The target was large ribosomal subunit protein uL29, from unclassified Gammaproteobacteria.

Target sequence: MISSDLIESSEKELQEKIDQLSKELFELRMQKSIGQLGQSHMLKQVKKEIARVKTLINRRKKEEVAS

Starting binder sequence: SEPTPEELKERLIGSVEEIARMMEEAAERGNLELVLEYAKILLKLLRNLIAKYKPNPELAEIAKEAYRNFRRAARRIIREAREALAAA

Predicted structure:
């Protein structure tokens, strides 16, 4: 479950989220490639969450540089 | 539907390369636990695939070869990650 509280998460927490999502994405991609993926919308959902978390990480990097 | 032997081999090579890159990136961050988790994910998926293809020996052998090759590579990556952490 992903909450809007990710905006206040530390860089470590955001990296841990990326790691978790990357595991899920790998599993889904492999299941799809061998014909075992029954819920293809899960692939799209995980990709969107990875993009969201990466955006938050990039925002944190810009805030650090600006100070 | 089942892939051709060529398709399966190509897909498994790609999966092995992808997870190995993920393992190396985790090792660069010093996260040995994550390196181990990534290795376990693909090893488990390959064991399941070997069982699935039991009725099709050609596909099963391709999955077994991928399992053996990845297990060897993963052991090397994990050993190197442990040595790097011990040296730090």
């Amino acid at each position: 479950m992903i909450s809007s509280d990710l905006i206040e998460s530390s860089e470590k927490e955001l990296q841990e989220k990326i790691d978790q999502l990357s595991k899920e994405l790998f599993e889904l991609r492999m299941q799809k490639s061998i014909g075992q993926l029954g819920q293809s919308h899960m692939l799209k959902q995980v990709k969107k969450e990875i993009a969201r978390v990466k955006t938050l990480i990039n925002r944190r990097k810009k805030e650090e540089v600006a100070s | 539907s089942e892939p051709t032997p060529e398709e399966l081999k190509e897909r498994l090579i790609g999966s092995v390369e992808e997870i190995a890159r993920m393992m190396e990136e985790a090792a660069e961050r010093g996260n040995l636990e994550l390196v181990l988790e990534y290795a376990k994910i693909l090893l488990k998926l390959l064991r399941n695939l070997i069982a699935k293809y039991k009725p099709n020996p050609e596909l099963a052998e391709i999955a077994k070869e991928a399992y053996r090759n990845f297990r060897r590579a993963a052991r090397r990556i994990i050993r190197e990650a442990r040595e790097a952490l011990a040296a730090a």

All structures and binding outcomes described here were predicted by computation, and none was measured in a laboratory.

## Mutant 1

The first mutant changed the binder's serine 15 to glutamine, arginine 29 to alanine and leucine 45 to glycine. In the prediction it came out far behind the starting design, which served as the reference.

No reliable binding arrangement emerged. Binder Leu45 had rested against target Phe26, Glu27 and Met30, and binder Arg29 had formed a salt bridge with target Asp19. Losing these side chains probably hurt, and glycine may also have loosened the binder's second helix.

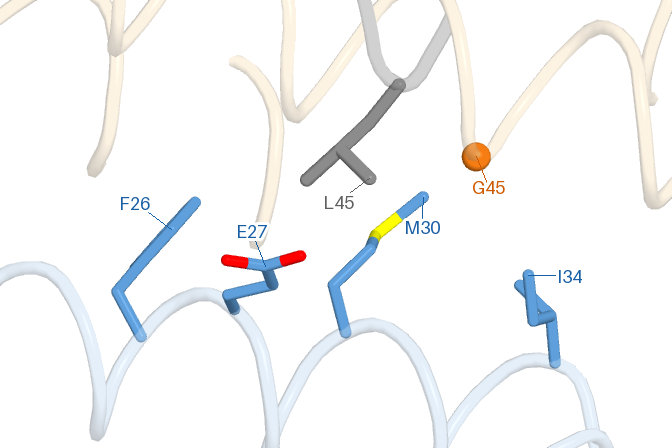
Leucine 45 to glycine, with the old side chain gray, the new residue orange, and target Phe26, Glu27, Met30 and Ile34 blue. Throughout, dashed lines are the polar contacts of just the one model drawn; only those that persist from model to model count as bonds in the text.

## Mutant 2

Alanine 20 to valine, leucine 45 to asparagine and glutamate 58 to proline together came out ahead in the prediction, making this mutant the reference.

Binder Asn45 gave up leucine's contact with target Phe26, kept Met30 and hydrogen-bonded to Glu27, which also gained a salt bridge from binder Lys44. Polar partners plausibly suited that acidic side chain. Binder positions 20 and 58 made no lasting target contact, but could have contributed indirectly.

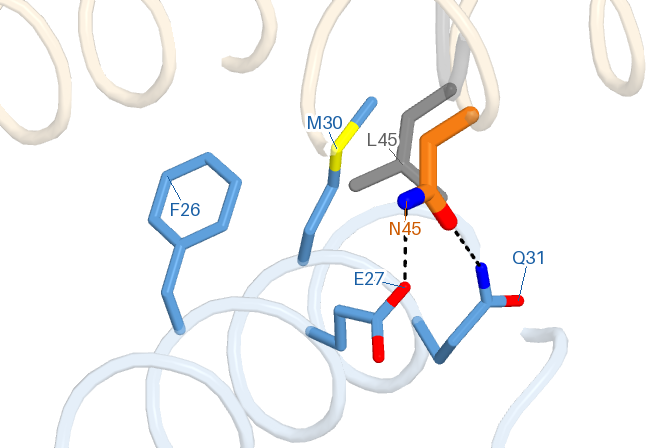
Leucine 45 to asparagine, beside target Phe26, Glu27, Met30 and Gln31.

## Mutant 3

This mutant combined serine 15 to leucine, glutamate 25 to arginine, asparagine 45 to leucine and leucine 49 to methionine. It came out behind the reference in the prediction.

The binder's Leu15 and Met49 kept their predecessors' partners. Target Glu27, however, lost its hydrogen bond from position 45 and its contacts with binder Lys44 and Ile41, which may explain the setback.

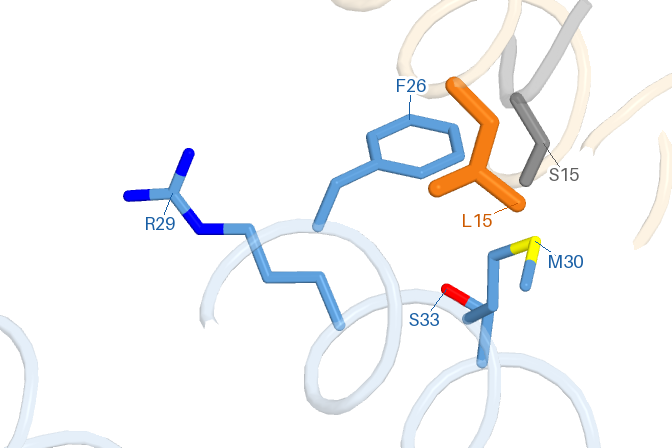
Serine 15 to leucine, near target Phe26, Arg29, Met30 and Ser33.

## Mutant 4

With arginine 11 to aspartate, serine 15 to valine, isoleucine 41 to glutamate and leucine 49 to tryptophan, the binder came out far behind in the prediction.

It shifted on the target, and Asp11 lacked arginine's hydrogen bond to the backbone of target Ser33. Binder Ile41 had touched target Lys23, Phe26 and Glu27, whereas glutamate reached only Phe26. A negative charge probably fitted poorly between an aromatic ring and another acid.

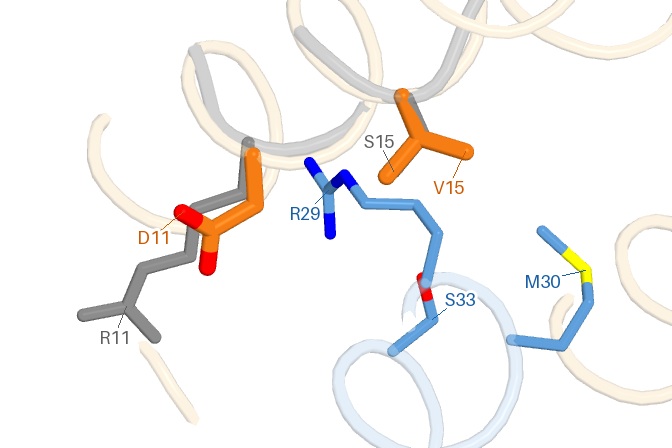
Serine 15 to valine and arginine 11 to aspartate near target Arg29, Met30 and Ser33, with the old binder overlaid on the new arrangement.

## Mutant 5

The replacements were glutamate 18 to proline, asparagine 31 to aspartate, tyrosine 38 to asparagine and leucine 42 to lysine. The prediction placed this mutant far behind.

The binder docked differently, with none of the new residues steadily touching the target. Its Leu42 had covered target Phe26 and Met30, a nonpolar patch probably ill suited to lysine. Its Glu18 had paired with target Arg29, a salt bridge proline could not make.

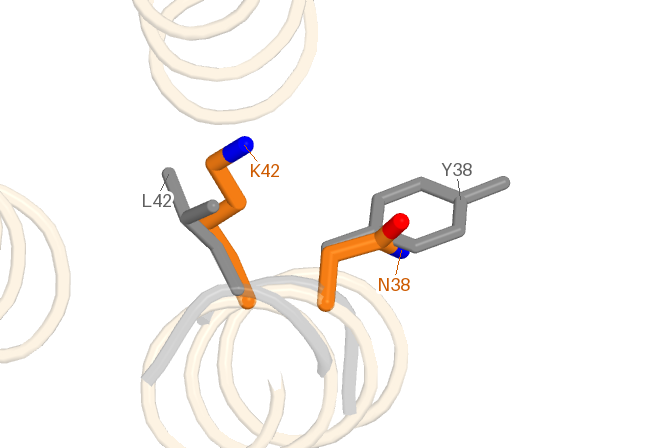
Tyrosine 38 to asparagine and leucine 42 to lysine, with the old binder overlaid on the new arrangement and no target residue near enough to draw.

## Mutant 6

Glutamate 18 to proline, arginine 29 to methionine and glutamate 37 to asparagine left the binder far behind in the prediction.

It could not be placed with confidence. The original residues had formed salt bridges with target Arg29, Asp19 and Lys23, respectively, and every replacement was uncharged. Proline, which lacks the backbone hydrogen that helices use for bonding, may also have distorted the binder's first helix.

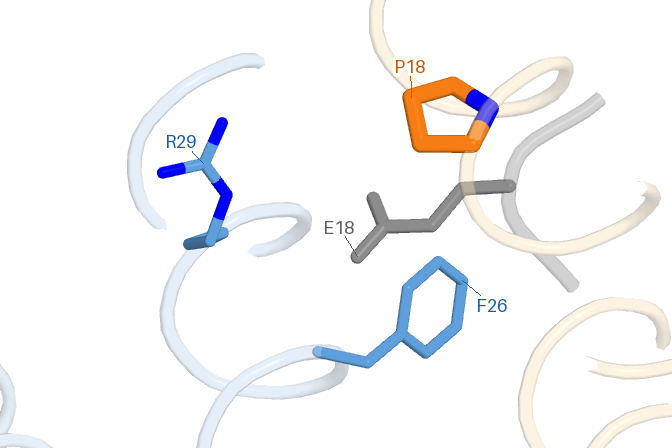
Glutamate 18 to proline, beside target Phe26 and Arg29.

## Mutant 7

Next came leucine 12 to phenylalanine, methionine 22 to asparagine, leucine 42 to arginine and lysine 52 to alanine. This set came out far behind in the prediction.

No dependable complex was modelled. Binder Met22 and Leu42 had both leaned on target Phe26, from separate helices. A short amide and a charged side chain probably made poor neighbours for that ring, although the other replacements may have mattered too.

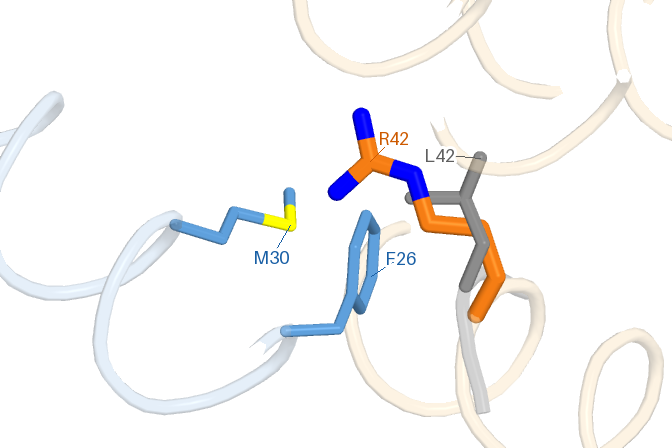
Leucine 42 to arginine near target Phe26 and Met30, with the mutant superimposed on the reference.

## Mutant 8

A mutant carrying methionine 22 to leucine, leucine 42 to phenylalanine and alanine 60 to glutamate finished far behind in the prediction.

Binder Phe42 retained the contacts with target Phe26 and Met30, and position 60 stayed off the interface. Binder Leu22, however, lost target Ser22 and only grazed Phe26, while binder Ser15 lost target Met30. Branched leucine may have lacked methionine's flexible reach, though its effect was not isolated.

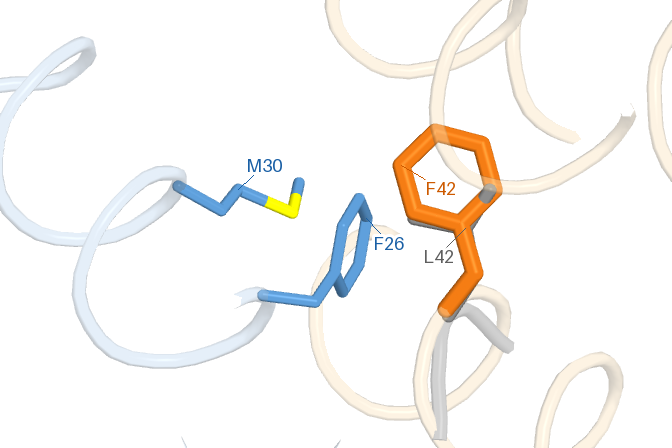
Leucine 42 to phenylalanine, beside target Phe26 and Met30.

## Mutant 9

Changing glutamate 18 to threonine, isoleucine 41 to proline and leucine 46 to valine put the binder far behind in the prediction.

Its position on the target became uncertain. Proline probably disrupted the binder's second helix just where Ile41 had met target Lys23, Phe26 and Glu27. Threonine also removed the charge that had complemented target Arg29.

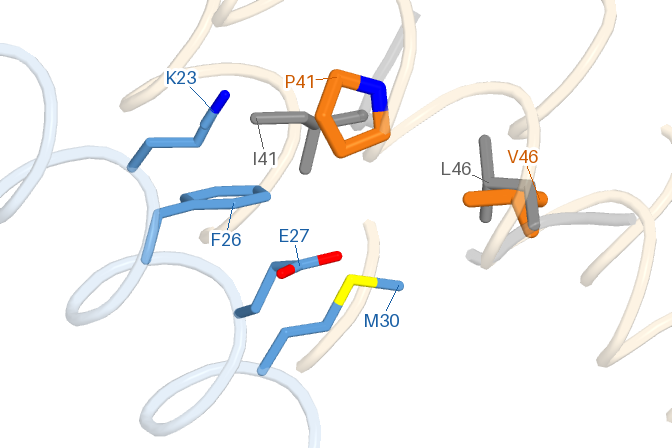
Isoleucine 41 to proline and leucine 46 to valine, superimposed on the reference near target Lys23, Phe26, Glu27 and Met30.

## Mutant 10

This mutant brought together isoleucine 19 to valine, methionine 22 to glutamine and lysine 52 to serine. In the prediction it came out far behind.

The binder shifted, gaining contacts with target Ile34 while its Val19 and Gln22 still touched target Phe26. Position 22 lost target Ser22, position 52 lost target Gln36, and binder Arg11 lost its hydrogen bond to target Ser33. These mixed changes did not clearly explain so large a drop.

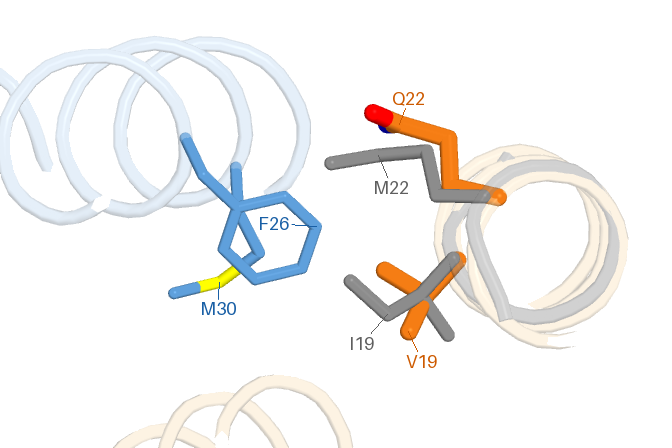
Methionine 22 to glutamine and isoleucine 19 to valine near target Phe26 and Met30, with the old binder overlaid on the new arrangement.

## Mutant 11

Isoleucine 19 to glutamate, asparagine 31 to valine and lysine 44 to tyrosine came out far behind the reference in the prediction.

No convincing placement was found. Binder Ile19 had lain against target Phe26, where burying a charge would probably be costly. Tyrosine, being neutral, could not reproduce the salt bridge from binder Lys44 to target Glu27.

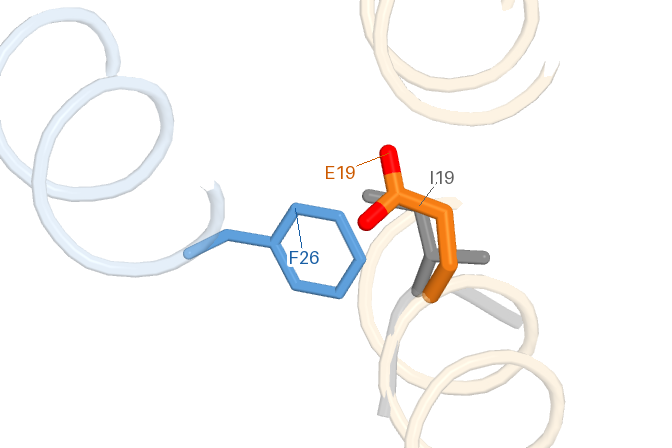
Isoleucine 19 to glutamate beside target Phe26, with the mutant superimposed on the reference.

## Mutant 12

After serine 15 to threonine, arginine 29 to histidine and tyrosine 38 to leucine, the binder landed far behind in the prediction.

The modelled complex was too uncertain to reveal a cause. Histidine, shorter and mostly neutral, was unlikely to match arginine's pairing with target Asp19. The other replacements altered side chains that had touched target Phe26, Met30 and Lys23.

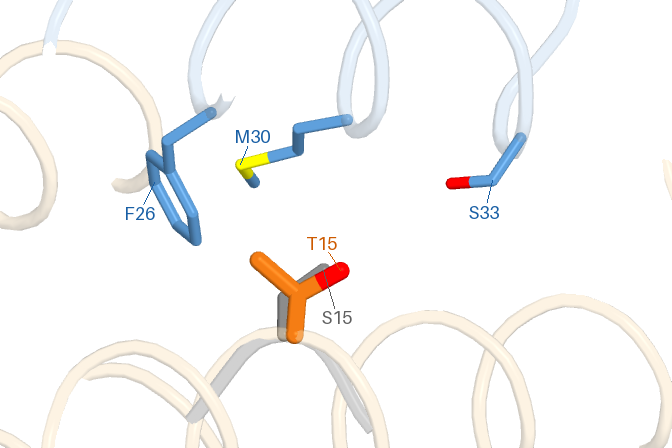
Serine 15 to threonine, superimposed on the reference near target Phe26, Met30 and Ser33.

## Mutant 13

The replacements here were isoleucine 19 to glycine, leucine 42 to phenylalanine, asparagine 45 to leucine and alanine 60 to tyrosine. The mutant came out ahead in the prediction and became the reference.

The binder shifted, and its Phe42 reached target Ile34 as well as Phe26 and Met30, which binder Gly19 only brushed. Binder Leu45 gave up the hydrogen bond to target Glu27 and lay against Met30 and Gln31. The binder's Arg11 and Leu12 also met target Ile34, while its Ser15 left target Phe26 and Met30 and took over from Arg11 in bonding to the backbone of target Ser33.

Phe42 and Leu45 had each appeared in a mutant that fell behind, so context seemed to matter. Glycine may have made room for the larger ring, but no mutant tested that pairing alone. Binder Tyr60 had no stable target contact.

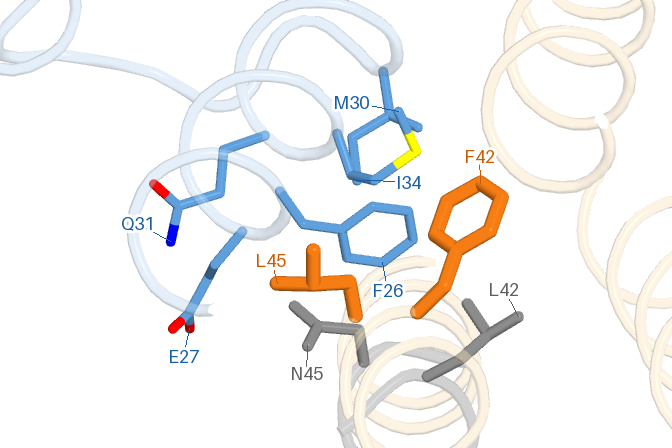
Asparagine 45 to leucine and leucine 42 to phenylalanine, among target Phe26, Glu27, Met30, Gln31 and Ile34.

## Mutant 14

Serine 15 to asparagine, valine 20 to isoleucine and lysine 52 to tyrosine came out far behind the new reference in the prediction.

Binder Asn15 still hydrogen-bonded to target Ser33, though no longer to its backbone, and touched Phe26 and Met30. The binder moved, its Arg11 and Leu12 leaving target Ile34 as Tyr52 arrived there. The larger residue at position 15 may have prevented the previous fit, a loss that the new contacts apparently did not offset.

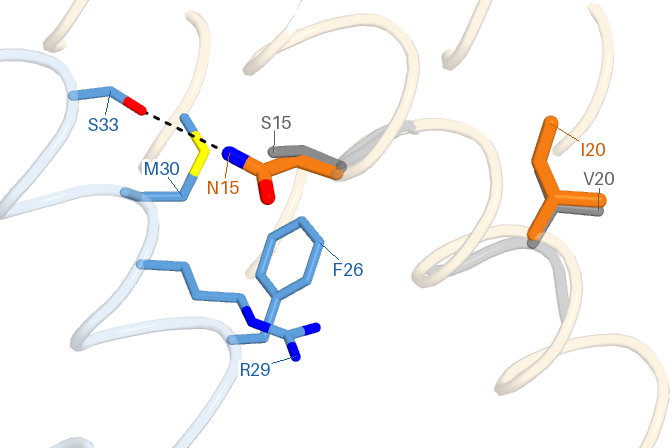
Serine 15 to asparagine and valine 20 to isoleucine near target Phe26, Arg29, Met30 and Ser33, with the old binder overlaid on the new arrangement.

## Mutant 15

This mutant introduced glutamate 18 to tryptophan, leucine 34 to glutamate and leucine 45 to tyrosine. The prediction put it far behind.

No trustworthy arrangement resulted. Tryptophan removed the charge facing target Arg29, while glutamate added one where leucine had nestled against target Ser22 and Lys23. Tyrosine may also have been too bulky beside target Met30 and Gln31.

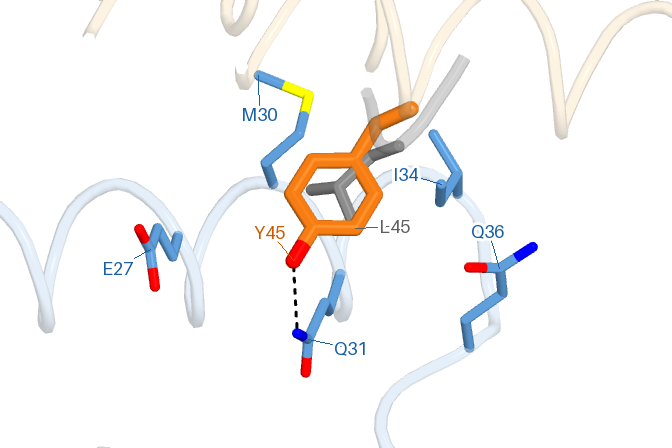
Leucine 45 to tyrosine, near target Glu27, Met30, Gln31, Ile34 and Gln36.

## Mutant 16

With arginine 11 to phenylalanine, methionine 22 to lysine, glutamate 37 to alanine and isoleucine 41 to methionine, the mutant came out far behind in the prediction.

Binder Ala37 and Met41 kept the earlier partners, but Lys22 lost methionine's hold on target Phe26 and Arg29. The binder shifted, and its Ser15 stopped hydrogen-bonding to target Ser33. Lysine's positive charge was plausibly unwelcome beside a nonpolar ring and an arginine.

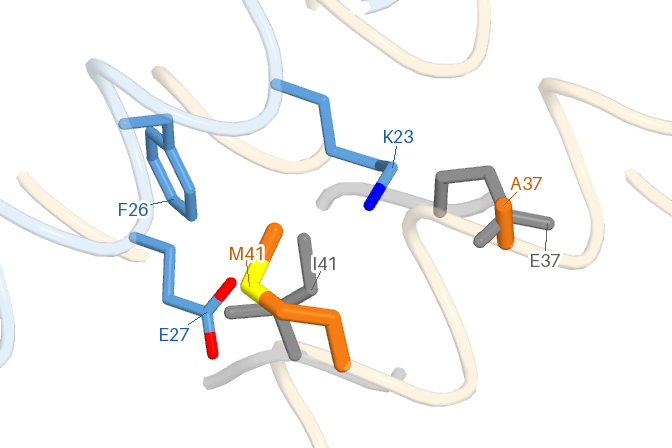
Isoleucine 41 to methionine and glutamate 37 to alanine, beside target Lys23, Phe26 and Glu27.

## Mutant 17

Arginine 21 to glutamate, leucine 34 to isoleucine and lysine 40 to arginine came out about level in the prediction, and the reference stayed unchanged.

Binder Glu21 removed a positive charge near target Arg29 but formed no lasting contact of its own. Binder Ile34 kept target Lys23 and exchanged Ser22 for Asp19, while position 40 remained off the interface. Relieving the possible repulsion brought no evident benefit in this combination.

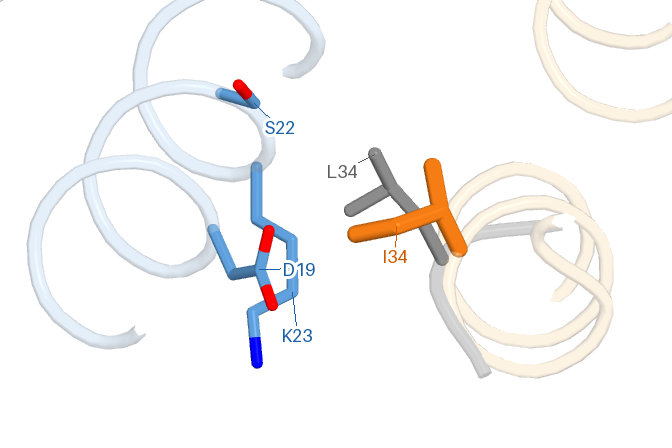
Leucine 34 to isoleucine, near target Asp19, Ser22 and Lys23.

## Mutant 18

Combining serine 15 to glutamine, glutamate 18 to tryptophan and leucine 45 to isoleucine sent the binder far behind in the prediction.

It had no well-defined placement. Glutamine was probably too long to copy serine's bonds to target Ser33, and tryptophan could not form a salt bridge with target Arg29. Isoleucine, branching nearer the backbone, may have fitted target Met30 and Gln31 less well than leucine.

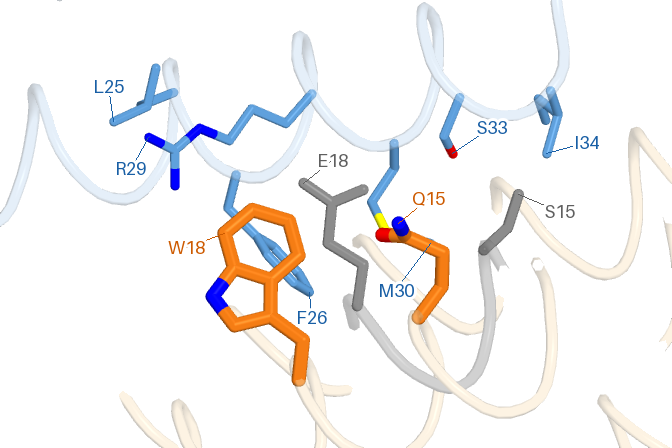
Serine 15 to glutamine and glutamate 18 to tryptophan, near target Phe26, Arg29, Met30 and Ser33.

## What the predictions favored

Mutant 13 was the best design overall and came out far ahead of the start in the prediction, with a confidently modelled interface. It carried Val20 and Pro58 from mutant 2, added Gly19, Phe42 and Tyr60, and restored the original Leu45.

Final binder sequence: SEPTPEELKERLIGSVEEGVRMMEEAAERGNLELVLEYAKIFLKLLRNLIAKYKPNPPLYEIAKEAYRNFRRAARRIIREAREALAAA

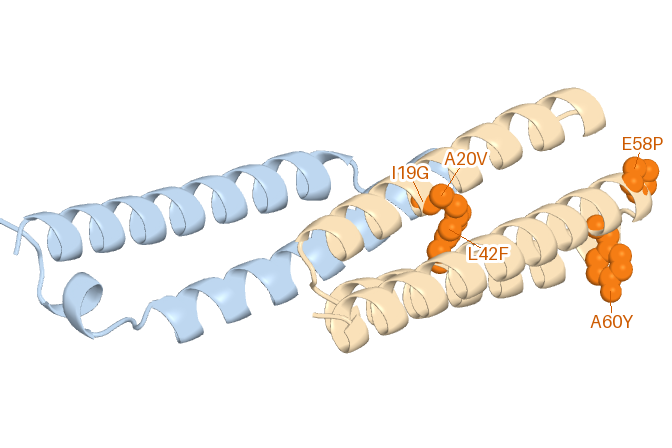
The final complex, with the target pale blue, the binder pale orange and side chains differing from the start as orange spheres.

Because replacements always came in groups, preferences at single positions remained inferences. The predictions favored nonpolar cover for target Phe26, Met30 and Ile34, supplied by the binder's first two helices. This meant flexible methionine at 22, aromatic Tyr38, isoleucine at 41, and leucines at 12 and 45, although asparagine also served at 45 in the earlier arrangement. Phenylalanine at 42 was favored in the combination that included glycine at 19.

Around that core, the favored binder had a small serine at 15 hydrogen-bonding to target Ser33, an acidic Glu18 pairing with target Arg29, and Asn31 bonding to target Asp19. Its Arg11 lay along target Ser33 and Ile34, and either leucine or isoleucine at 34 could meet target Lys23.

The combinations to avoid put charges at binder positions 19, 22, 41 or 42, prolines within the contacting helices, or glycine or tyrosine at 45. Every mutant that enlarged binder Ser15 or replaced Glu18, Met22 or Ile41 came out behind in the prediction, even when the replacement looked conservative.